# Lab notebook: a nanobody against the 8-oxo-dGTP diphosphatase of Halodesulfovibrio

The target was 8-oxo-dGTP diphosphatase from Halodesulfovibrio, a member of an enzyme family that clears oxidized nucleotides before they can enter DNA. The binder was a nanobody, a single antibody domain that makes most of its contacts through three loops, CDR1 to CDR3. Residues are numbered sequentially along each chain as shown.

Target sequence: MKKAITVVAGIVWDGERYLAARRPANAPFGGFWEFPGGKIEPGETPEAALVREFQEELDITPTEWKYWQTLTHEYEELIVTLLFFHITAFEGTLIPQEGHTVQWVMPHEACELDFLKADIPIVQALTTLA

Starting nanobody: QVQLVETGGGLVQAGGSLRLSCAASGNIIRYLPMGWFRQAPGKQRELVAAISSDDITSYADSVKGRFTISRDNTKGSVYLQMNSLKPEDTAVYYCAAFWPLGFDDLVDYWGRGTQVTVSS

The predicted pose of the binder on its target:
């Protein structure tokens, strides 16, 4: 039986810019860029996971979001399902809790950042939002 | 079910070398980043080295220039060549497979660990 993992990720918007986060130097692949998020816990809805992860990682509470799309990566031993949400409002002061450096970027600027390979299709898709 | 089995640990004098191996069952090594982590007594587990499926590597500052991570997709194995060993490298070394997505690396596959002891 193949293991299945479901992950939520959030694209936090401030106007036409969104939040990009750079992995801390002491993390695996430090210096690469990514979107905030994490694994959905047993019994947790995707929306509850989104709120929990952003509280844990950035000390903010999303208050307005919209499901955007799902990416599924299937391997022989593992299925990873990524649920991406747009986050358009939040409460709190955004303070990275895990050593990330953050930057607000235009979608086209993000293409110049070294995002993790799994996130590149998302970065590219965000350049074409109408 | 995926299993990761580390071998190659042992006792070595400072300045010596060891080569750790991690055998992965299944094919995940071909698709997922793999890494070595270590934990000394009373310390938190820390990254040592990681290698992506397309051979991008990263290293903790404390081991750069001394340790080299590599993999052999044909054998399903990941290696850590550890040169110029120091007493502070003494730890249990763990092999891991993970998905670096979100701020939580999804480290769902851990080996049982192999002890490395560096005497002064």
């Amino acid at each position: 039986m193949k293991k299945a993992i479901t992950v939520v990720a959030g694209i936090v918007w401030d106007g036409e810019r969104y939040l990009a986060a750079r992995r801390p130097a002491n993390a695996p692949f430090g210096g690469f860029w990514e979107f905030p998020g994490g694994k959905i816990e047993p019994g947790e809805t995707p929306e509850a996971a989104l709120v929990r992860e952003f509280q844990e990682e950035l000390d903010i509470t999303p208050t307005e979001w919209k499901y955007w799309q799902t990416l599924t990566h299937e391997y022989e031993e593992l299925i990873v399902t990524l649920l991406f949400f747009h986050i358009t409002a939040f409460e709190g002061t955004l303070i990275p809790q895990e050593g990330h450096t953050v930057q607000w970027v235009m979608p086209h600027e993000a293409c110049e950042l070294d995002f993790l390979k799994a996130d590149i299709p998302i970065v590219q898709a965000l350049t074409t939002l109408a | 079910q995926v299993q990761l089995v580390e071998t190659g640990g042992g006792l070595v004098q400072a300045g010596g070398s060891l080569r750790l191996s991690c055998a992965a069952s299944g094919n995940i090594i071909r698709y997922l980043p793999m890494g070595w982590f270590r934990q000394a007594p009373g310390k938190q587990r820390e990254l040592v080295a990681a290698i992506s499926s397309d051979d991008i590597t990263s290293y903790a500052d404390s081991v750069k220039g001394r340790f080299t991570i590599s993999r052999d997709n044909t054998k399903g194995s990941v290696y850590l060549q550890m040169n110029s060993l120091k007493p502070e490298d003494t730890a249990v070394y763990y092999c891991a497979a993970f998905w670096p997505l979100g701020f939580d690396d999804l480290v769902d596959y851990w080996g049982r660990g192999t002890q490395v002891t560096v005497s002064s």

The site posed a mixed chemical problem. At its center, the target's Pro28 and Phe29 offered a greasy loop, bordered by strand residues such as Val7, Leu78, Val80 and Leu82. Charge surrounded this: Glu53, Glu56 and Glu57 on one side, Glu76 and Glu77 on another, and Lys3, Arg23, Lys39 and Lys117 elsewhere. A binder had to bury the greasy parts without stranding its own charges. In the starting nanobody, CDR2 and CDR3 covered Phe29, CDR1 lay near Glu76 and Glu77, and CDR3 reached across the strands.

Every structure and every binding effect described here was computed, not measured, and may be wrong.

## Phe98Ala

The first mutant changed one CDR3 residue, Phe98, to alanine. It was far inferior to the template by the score, so the starting nanobody was kept. In the template, Phe98 packed against the target's Pro28 and Phe29. Alanine keeps only a stub of that side chain, and the mutant's own pose could not be modelled reliably. The likely reason is the loss of a large aromatic surface from the greasy center of the site.

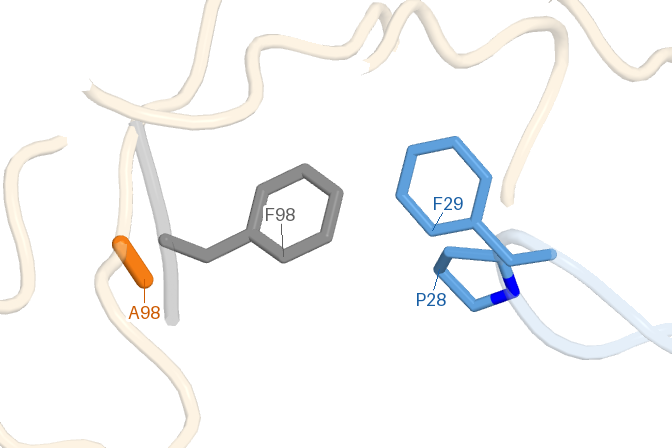
Phe98Ala laid onto the earlier design's pose, with the old side chain in gray, the new one in orange, and the target's Pro28 and Phe29 in blue. The close-ups each come from a single predicted structure, whose polar contacts are dashed; only those that persist from model to model count as bonds in the text.

## Ile51Thr/Asp108Arg

This mutant paired a CDR2 mutation, Ile51Thr, with a CDR3 mutation, Asp108Arg. Predicted binding was greatly reduced, and the template stood. Ile51 had only grazed the target's Phe29, whereas Asp108 packed on Lys3 and Ile5 and formed a salt bridge with Lys39. Arginine would put a positive charge beside two lysines, a probable source of repulsion. The new contacts were not predicted with confidence, and the two mutations were not separated.

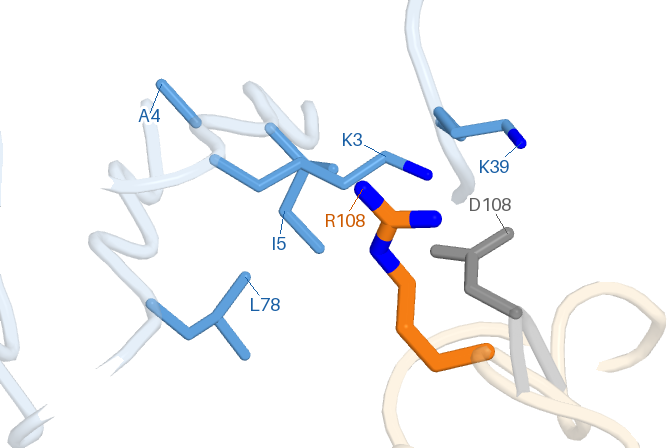
Asp108Arg near the target's Lys3, Ala4, Ile5, Lys39 and Leu78.

## Ser58Lys/Leu101Ser

Ser58Lys in CDR2 was combined with Leu101Ser in CDR3. The calculation strongly disfavored the pair, leaving the template as it was. Ser58 had packed on the target's Phe29 while its side chain hydrogen-bonded to that residue's backbone; Leu101 had packed on Val7 and Leu82. One mutation brought bulk and charge to a snug polar contact, and the other put a small polar group against greasy strands. Either could have hurt, and this mutant alone could not say which.

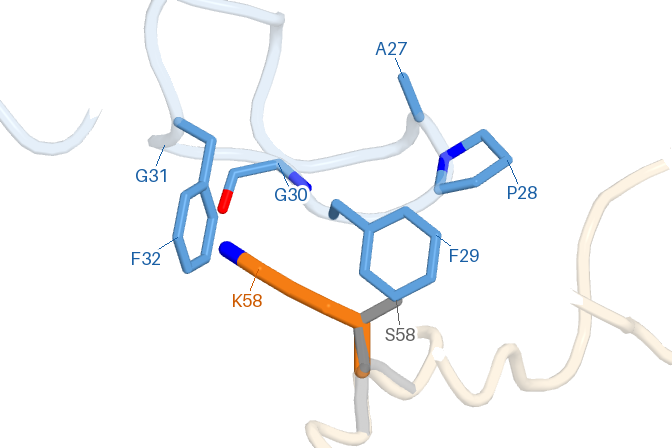
Ser58Lys laid onto the earlier design's pose, with the target's Ala27, Pro28, Phe29, Gly30, Gly31 and Phe32.

## Asn27Phe/Asp104Lys

Here Asn27Phe in CDR1 joined Asp104Lys in CDR3. The mutant ranked far lower than the template, which was retained. Asp104 had sat close to the target's Glu53, Glu56 and Glu57, like charge near like charge, and Lys104 did gain a salt bridge with Glu56. Phe27, however, replaced Asn27's hydrogen bonds to Glu76 and Glu77 with packing alone. The modelled pose shifted, and Ile28, Leu32 and Leu47 each lost a packing contact. A better local charge match evidently did not make up for the whole change, though the contacts do not show which mutation moved the pose.

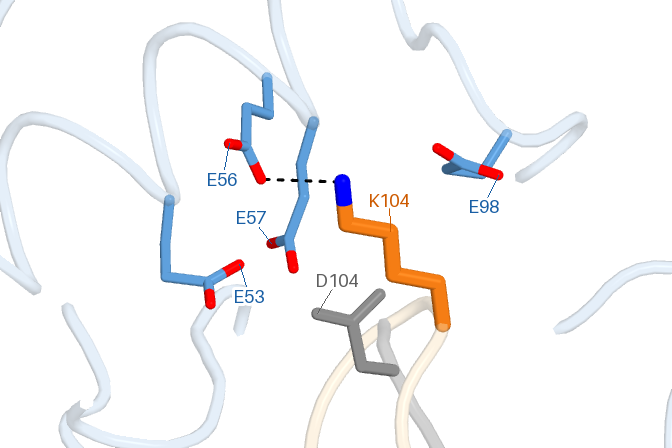
Asp104Lys beside the target's Glu53, Glu56, Glu57 and Glu98.

## Gly26Ile/Ala50Thr

Gly26Ile in CDR1 was tried with Ala50Thr in CDR2. A large predicted loss followed, and neither mutation was carried forward. Gly26 had made only slight contact with the target's Glu77, while Ala50 packed on Phe29. Threonine is larger and more polar than alanine, so crowding against Phe29 is one plausible cause. With no dependable pose for the mutant, and a bulky isoleucine added at the same time, the blame could not be assigned.

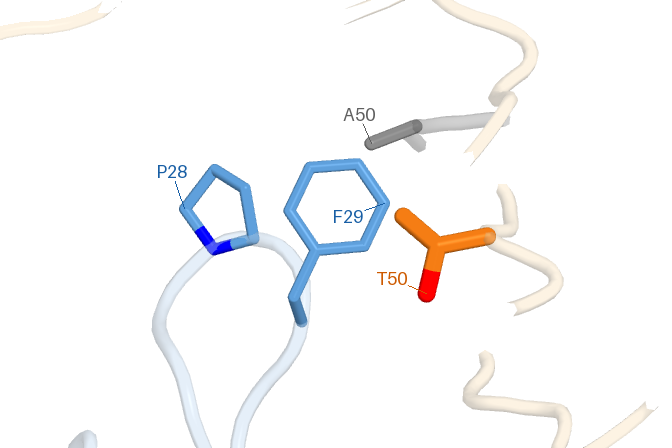
Ala50Thr facing the target's Pro28 and Phe29.

## Ser52Gly/Phe98His

This mutant carried Ser52Gly in CDR2 and Phe98His in CDR3. By the score it was far inferior, and the template remained in place. Both original residues packed on the target's Phe29, and Phe98 touched Pro28 as well. Histidine is still aromatic, but it is smaller and more polar than phenylalanine, which may suit this greasy patch less well. Ser52Gly removed a side chain from the same patch, so the effects stayed entangled.

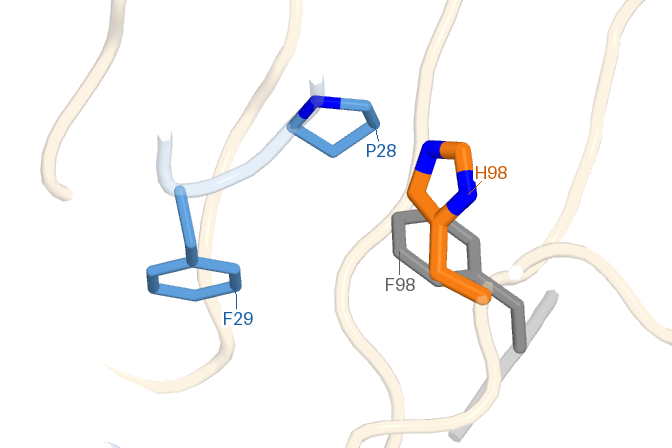
Phe98His at the target's Pro28 and Phe29.

## Ser52Arg/Phe103Tyr

Ser52Arg in CDR2 accompanied Phe103Tyr in CDR3. Predicted binding fell sharply, and the template did not change. Phe103 had been the most heavily engaged residue of CDR3, packing on the target's Ala21, Glu34, Pro36, Glu57, Leu58 and His100, with a backbone-to-backbone hydrogen bond to Gly37. Tyrosine adds a hydroxyl that such a crowded site may not accommodate. Arg52 also brought a long charged chain to Phe29, so the loss could not be pinned on either mutation.

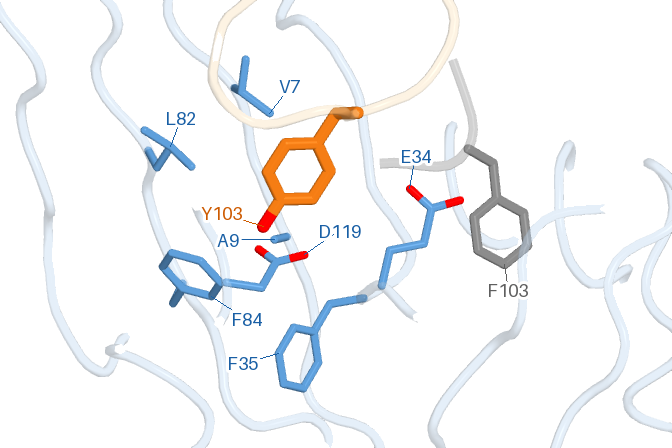
Phe103Tyr laid onto the earlier design's pose, with the target's Val7, Ala9, Glu34, Phe35, Leu82, Phe84 and Asp119.

## Ser58Lys

Ser58Lys was now tested by itself. Alone, it was still strongly disfavored by the calculation, and Ser58 stayed in the template. This showed that the lysine was enough to cause a large predicted loss without Leu101Ser. The small serine had combined packing on the target's Phe29 with a side-chain hydrogen bond to its backbone. A long, charged lysine probably fits that close contact poorly, although the mutant's actual arrangement was unclear.

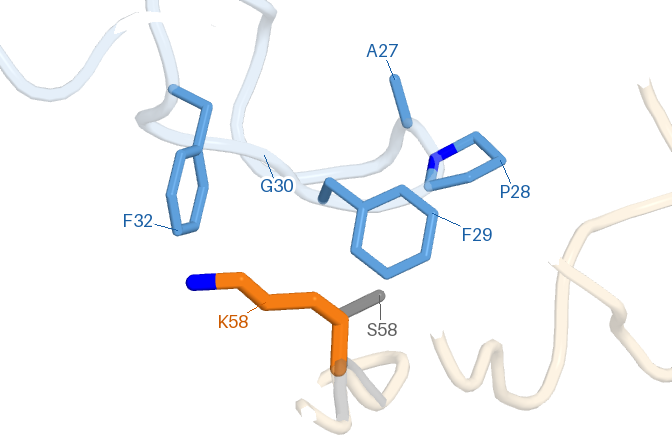
The single mutation Ser58Lys laid onto the earlier design's pose, near the target's Ala27, Pro28, Phe29, Gly30 and Phe32.

## Asn27Pro

Another single mutation replaced Asn27 of CDR1 with proline. The mutant ranked far below the template, so asparagine was kept. Asn27 had hydrogen-bonded to the target's Glu76 and, through its own backbone, to Glu77. Proline has no polar side chain to offer and a more restricted backbone, so both interactions were probably compromised. No trustworthy pose was available to confirm it.

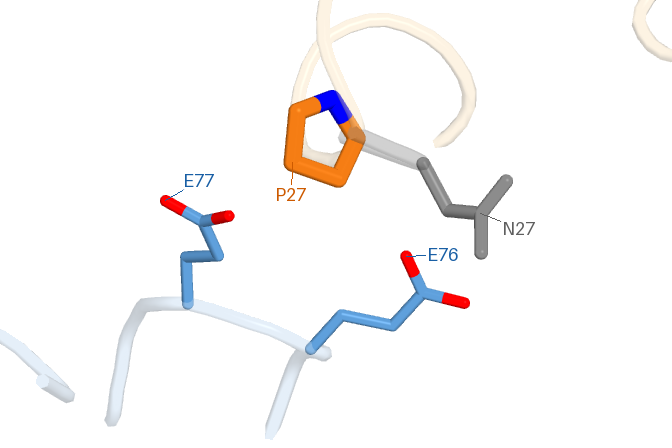
Asn27Pro near the target's Glu76 and Glu77.

## Asp54Tyr/Asp108Leu

Asp54Tyr in CDR2 was paired with Asp108Leu in CDR3. The outcome was a large predicted loss, and both aspartates were retained. Asp54 had barely met the target's Lys117; Asp108 had packed on Lys3 and Ile5 and bridged to Lys39. Leucine could still pack on Ile5 but could not balance a lysine's charge, a likely cost in this template. How much Tyr54 contributed remained unknown.

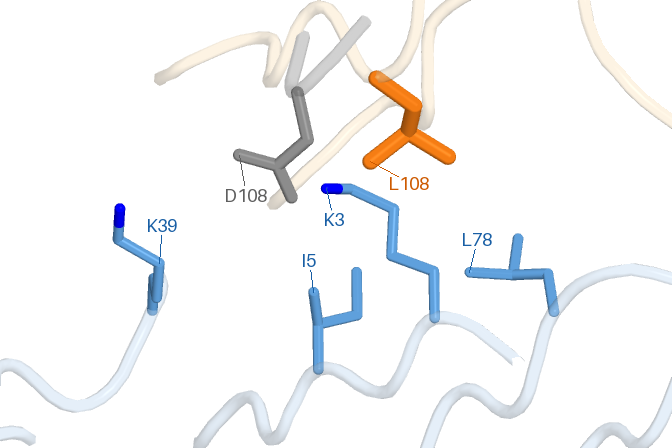
Asp108Leu near the target's Lys3, Ile5, Lys39 and Leu78.

## Ile56Ser/Phe103Ile

Ile56Ser in CDR2 came together with Phe103Ile in CDR3. The score placed this mutant far behind the template, which went forward unaltered. Ile56 had packed on the target's Phe32, and Phe103 had filled the broad pocket around Ala21, Pro36, Leu58 and His100. Isoleucine is greasy but lacks an aromatic ring and is smaller than phenylalanine, so it may have filled the pocket less completely. Serine also shrank the contact at Phe32, and the two losses could not be told apart.

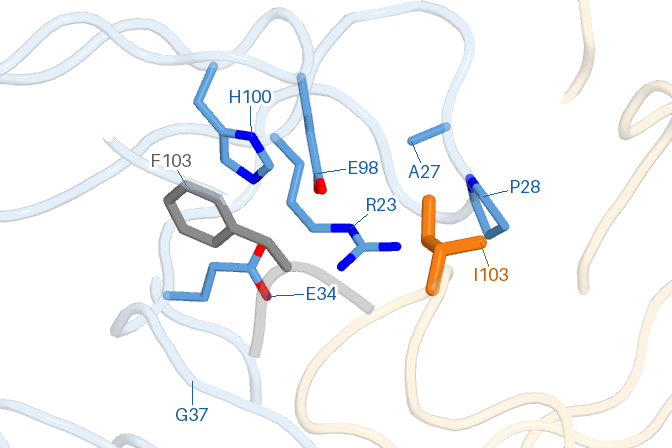
Phe103Ile laid onto the earlier design's pose, with the target's Arg23, Ala27, Pro28, Glu34, Gly37, Glu98 and His100.

## Ile28Val

A conservative single mutation trimmed Ile28 of CDR1 to valine. Predicted binding was essentially unchanged, and the template kept its isoleucine. Ile28 had packed on the target's Glu77, which the shorter Val28 only just reached. Elsewhere, Phe103 gained packing on Glu98, while Leu32, Trp99 and Asp108 each lost a contact. The even result suggests that this edge position tolerates a small change in size.

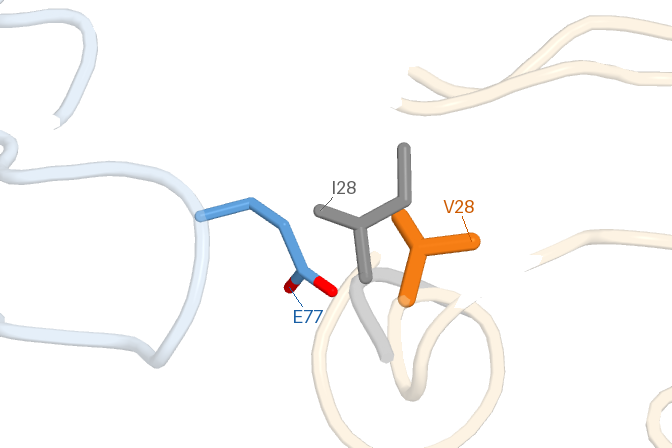
Ile28Val beside the target's Glu77.

## Ser52Ile/Phe98Thr

Ser52Ile in CDR2 was joined by Phe98Thr in CDR3. The mutant was far inferior by the score, and the template again stood. Phe98 had covered the target's Pro28 and Phe29, and threonine is both smaller and more polar. That probably weakened the greasy contact, in keeping with the earlier single change to alanine. Ile52 added bulk opposite Phe29, but its own effect could not be isolated, nor could the new contacts be placed.

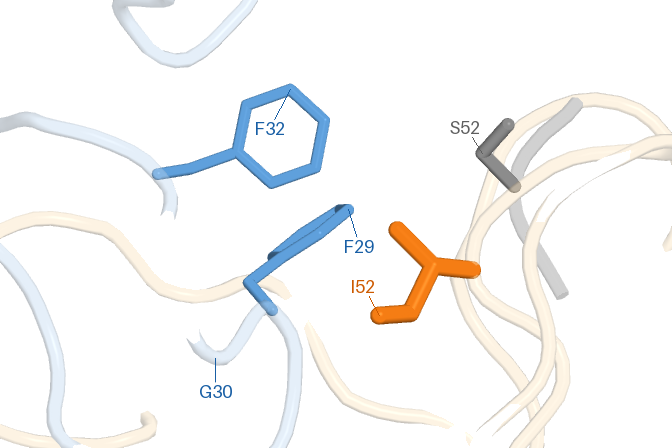
Ser52Ile near the target's Phe29, Gly30 and Phe32.

## Pro33Ser/Trp99Leu

This mutant combined Pro33Ser in CDR1 with Trp99Leu in CDR3. It was superior by the score, and both mutations entered the template. Ser33 still packed on the target's Phe29, as Pro33 had. Trp99 had packed on His73, Tyr75 and Val80; Leu99 touched Tyr75, Leu78 and Val80 only lightly. Phe103 gained Phe35 and Val107 gained Leu78, while Asn27 lost its backbone hydrogen bond to Glu77. A smaller side chain at 99 may have let neighboring residues settle better, but the predicted gain belonged to the pair.

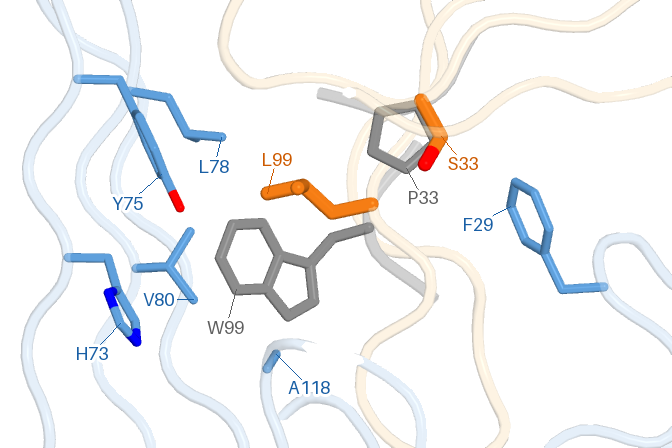
Trp99Leu and Pro33Ser near the target's Phe29, His73, Tyr75, Leu78, Val80 and Ala118.

## Asp108Phe

On the new template, Asp108 of CDR3 was changed to phenylalanine. The mutant ranked higher, and Phe108 was carried forward. By this stage Asp108 no longer held a steady contact with the target, so there was no salt bridge to give up. Phe108 packed on Ile5 and Leu78, and its backbone hydrogen-bonded to Lys3. Burying a large aromatic against those greasy side chains probably explains the predicted gain. Nearby, Leu101 exchanged Leu82 for Val7, and Asp105 gained packing on Pro28.

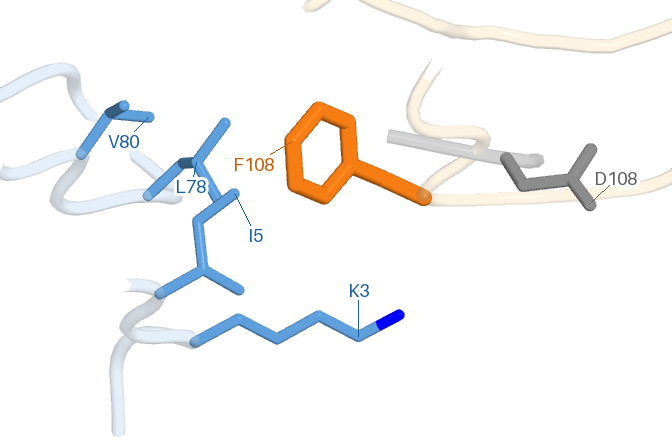
Asp108Phe with the target's Lys3, Ile5, Leu78 and Val80.

## Tyr31Phe/Ser52Leu

Tyr31Phe in CDR1 was tried with Ser52Leu in CDR2. Predicted binding dropped by a wide margin, and the template kept Tyr31 and Ser52. Phe31 still packed on the target's Tyr75, but without its hydroxyl it lost the side-chain hydrogen bond to the backbone of Glu77. Leu52 still packed on Phe29. Asn27 lost its hydrogen bond to Glu76, and Leu47 its packing on Ala27, while Leu32, Phe108 and Tyr109 each gained a contact. The lost polar contacts near Glu76 and Glu77 may have mattered, yet the listed changes do not fully explain so large a drop.

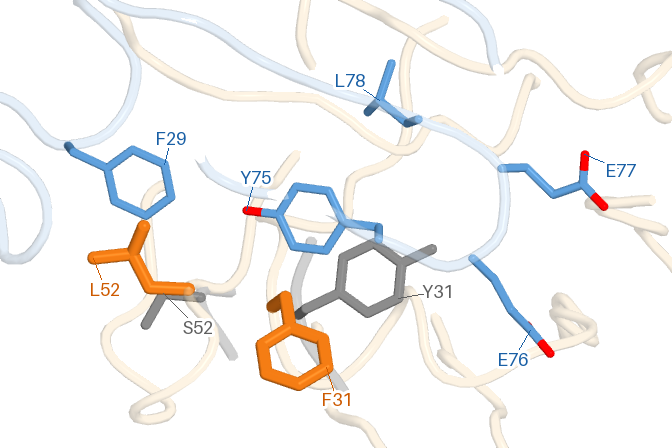
Tyr31Phe and Ser52Leu near the target's Phe29, Tyr75, Glu76, Glu77 and Leu78.

## Ile56Thr/Leu106Ile

Ile56Thr in CDR2 was combined with Leu106Ile in CDR3. The calculation favored the mutant, and both mutations joined the template. Thr56 kept the packing on the target's Phe32. Ile106 held its contact with Lys39 and added one with Ile5, a greasy match that may account for part of the predicted gain. Pro100 lost its packing on Phe29, and the share due to each mutation was not determined.

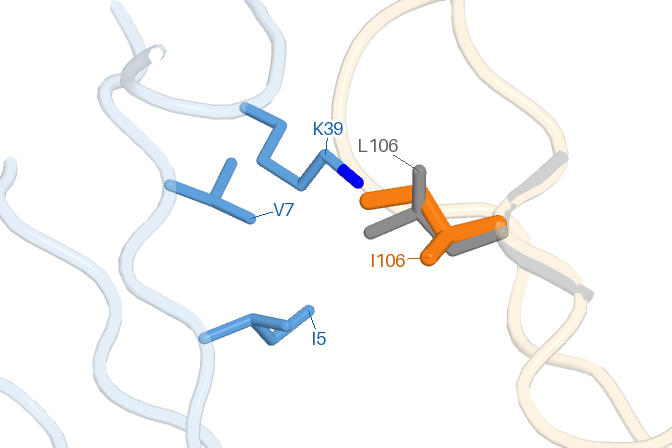
Leu106Ile near the target's Ile5, Val7 and Lys39.

## The best design

This last mutant was the best overall, and it ranked far above the starting nanobody by the score. It carried Pro33Ser, Ile56Thr, Trp99Leu, Leu106Ile and Asp108Phe.

Final nanobody: QVQLVETGGGLVQAGGSLRLSCAASGNIIRYLSMGWFRQAPGKQRELVAAISSDDTTSYADSVKGRFTISRDNTKGSVYLQMNSLKPEDTAVYYCAAFLPLGFDDIVFYWGRGTQVTVSS

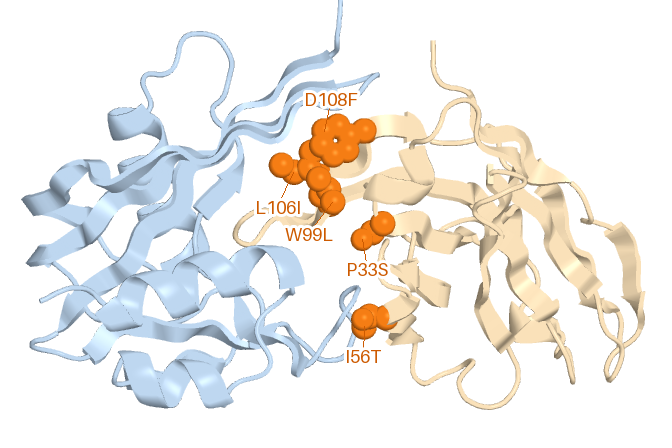
The whole final complex, with the target in pale blue, the binder in pale orange, and the side chains that differ from the start as orange spheres.

## What this target wants from a binder

The predictions favor a large aromatic at binder position 98, over the target's Pro28 and Phe29. Alanine alone was costly there, and histidine and threonine fared badly in combinations. Phenylalanine also looks best at 103, in the pocket around Ala21, Pro36, Leu58 and His100, although tyrosine and isoleucine were tested only alongside other mutations.

Around Phe29, CDR2 should stay compact. Lysine at 58 was harmful by itself, so the small serine with its hydrogen bond is worth keeping. Every replacement of Ser52 and the one replacement of Ala50 sat in a poor mutant, but none was tested alone. Position 56 accepted threonine in a favored pair; serine there appeared only in a disfavored one.

In CDR1, a polar residue at 27 is the safer choice near Glu76 and Glu77: proline alone was poor, and phenylalanine was poor in a pair. Position 28 tolerated valine, and Tyr31 is best left alone until its mutation is tested singly.

Along the strands, the predictions favor greasy side chains that meet Ile5 and Leu78. Phenylalanine at 108 helped once the aspartate there had lost its steady contact; arginine and leucine had failed earlier, in pairs and on a different template, so the lesson depends on context. Isoleucine at 106 and leucine at 99 each came with a favored pair.

Charge calls for care. Asp105 pairs with the target's Arg23 and Asp54 with Lys117 in the final model, and both merit keeping. Asp104 remains near Glu53 and Glu57, an apparent mismatch, but the only lysine tried there came with Asn27Phe and a shifted pose. Above all, the predictions advise against shrinking the aromatic at 98 or placing a long charged chain at 58.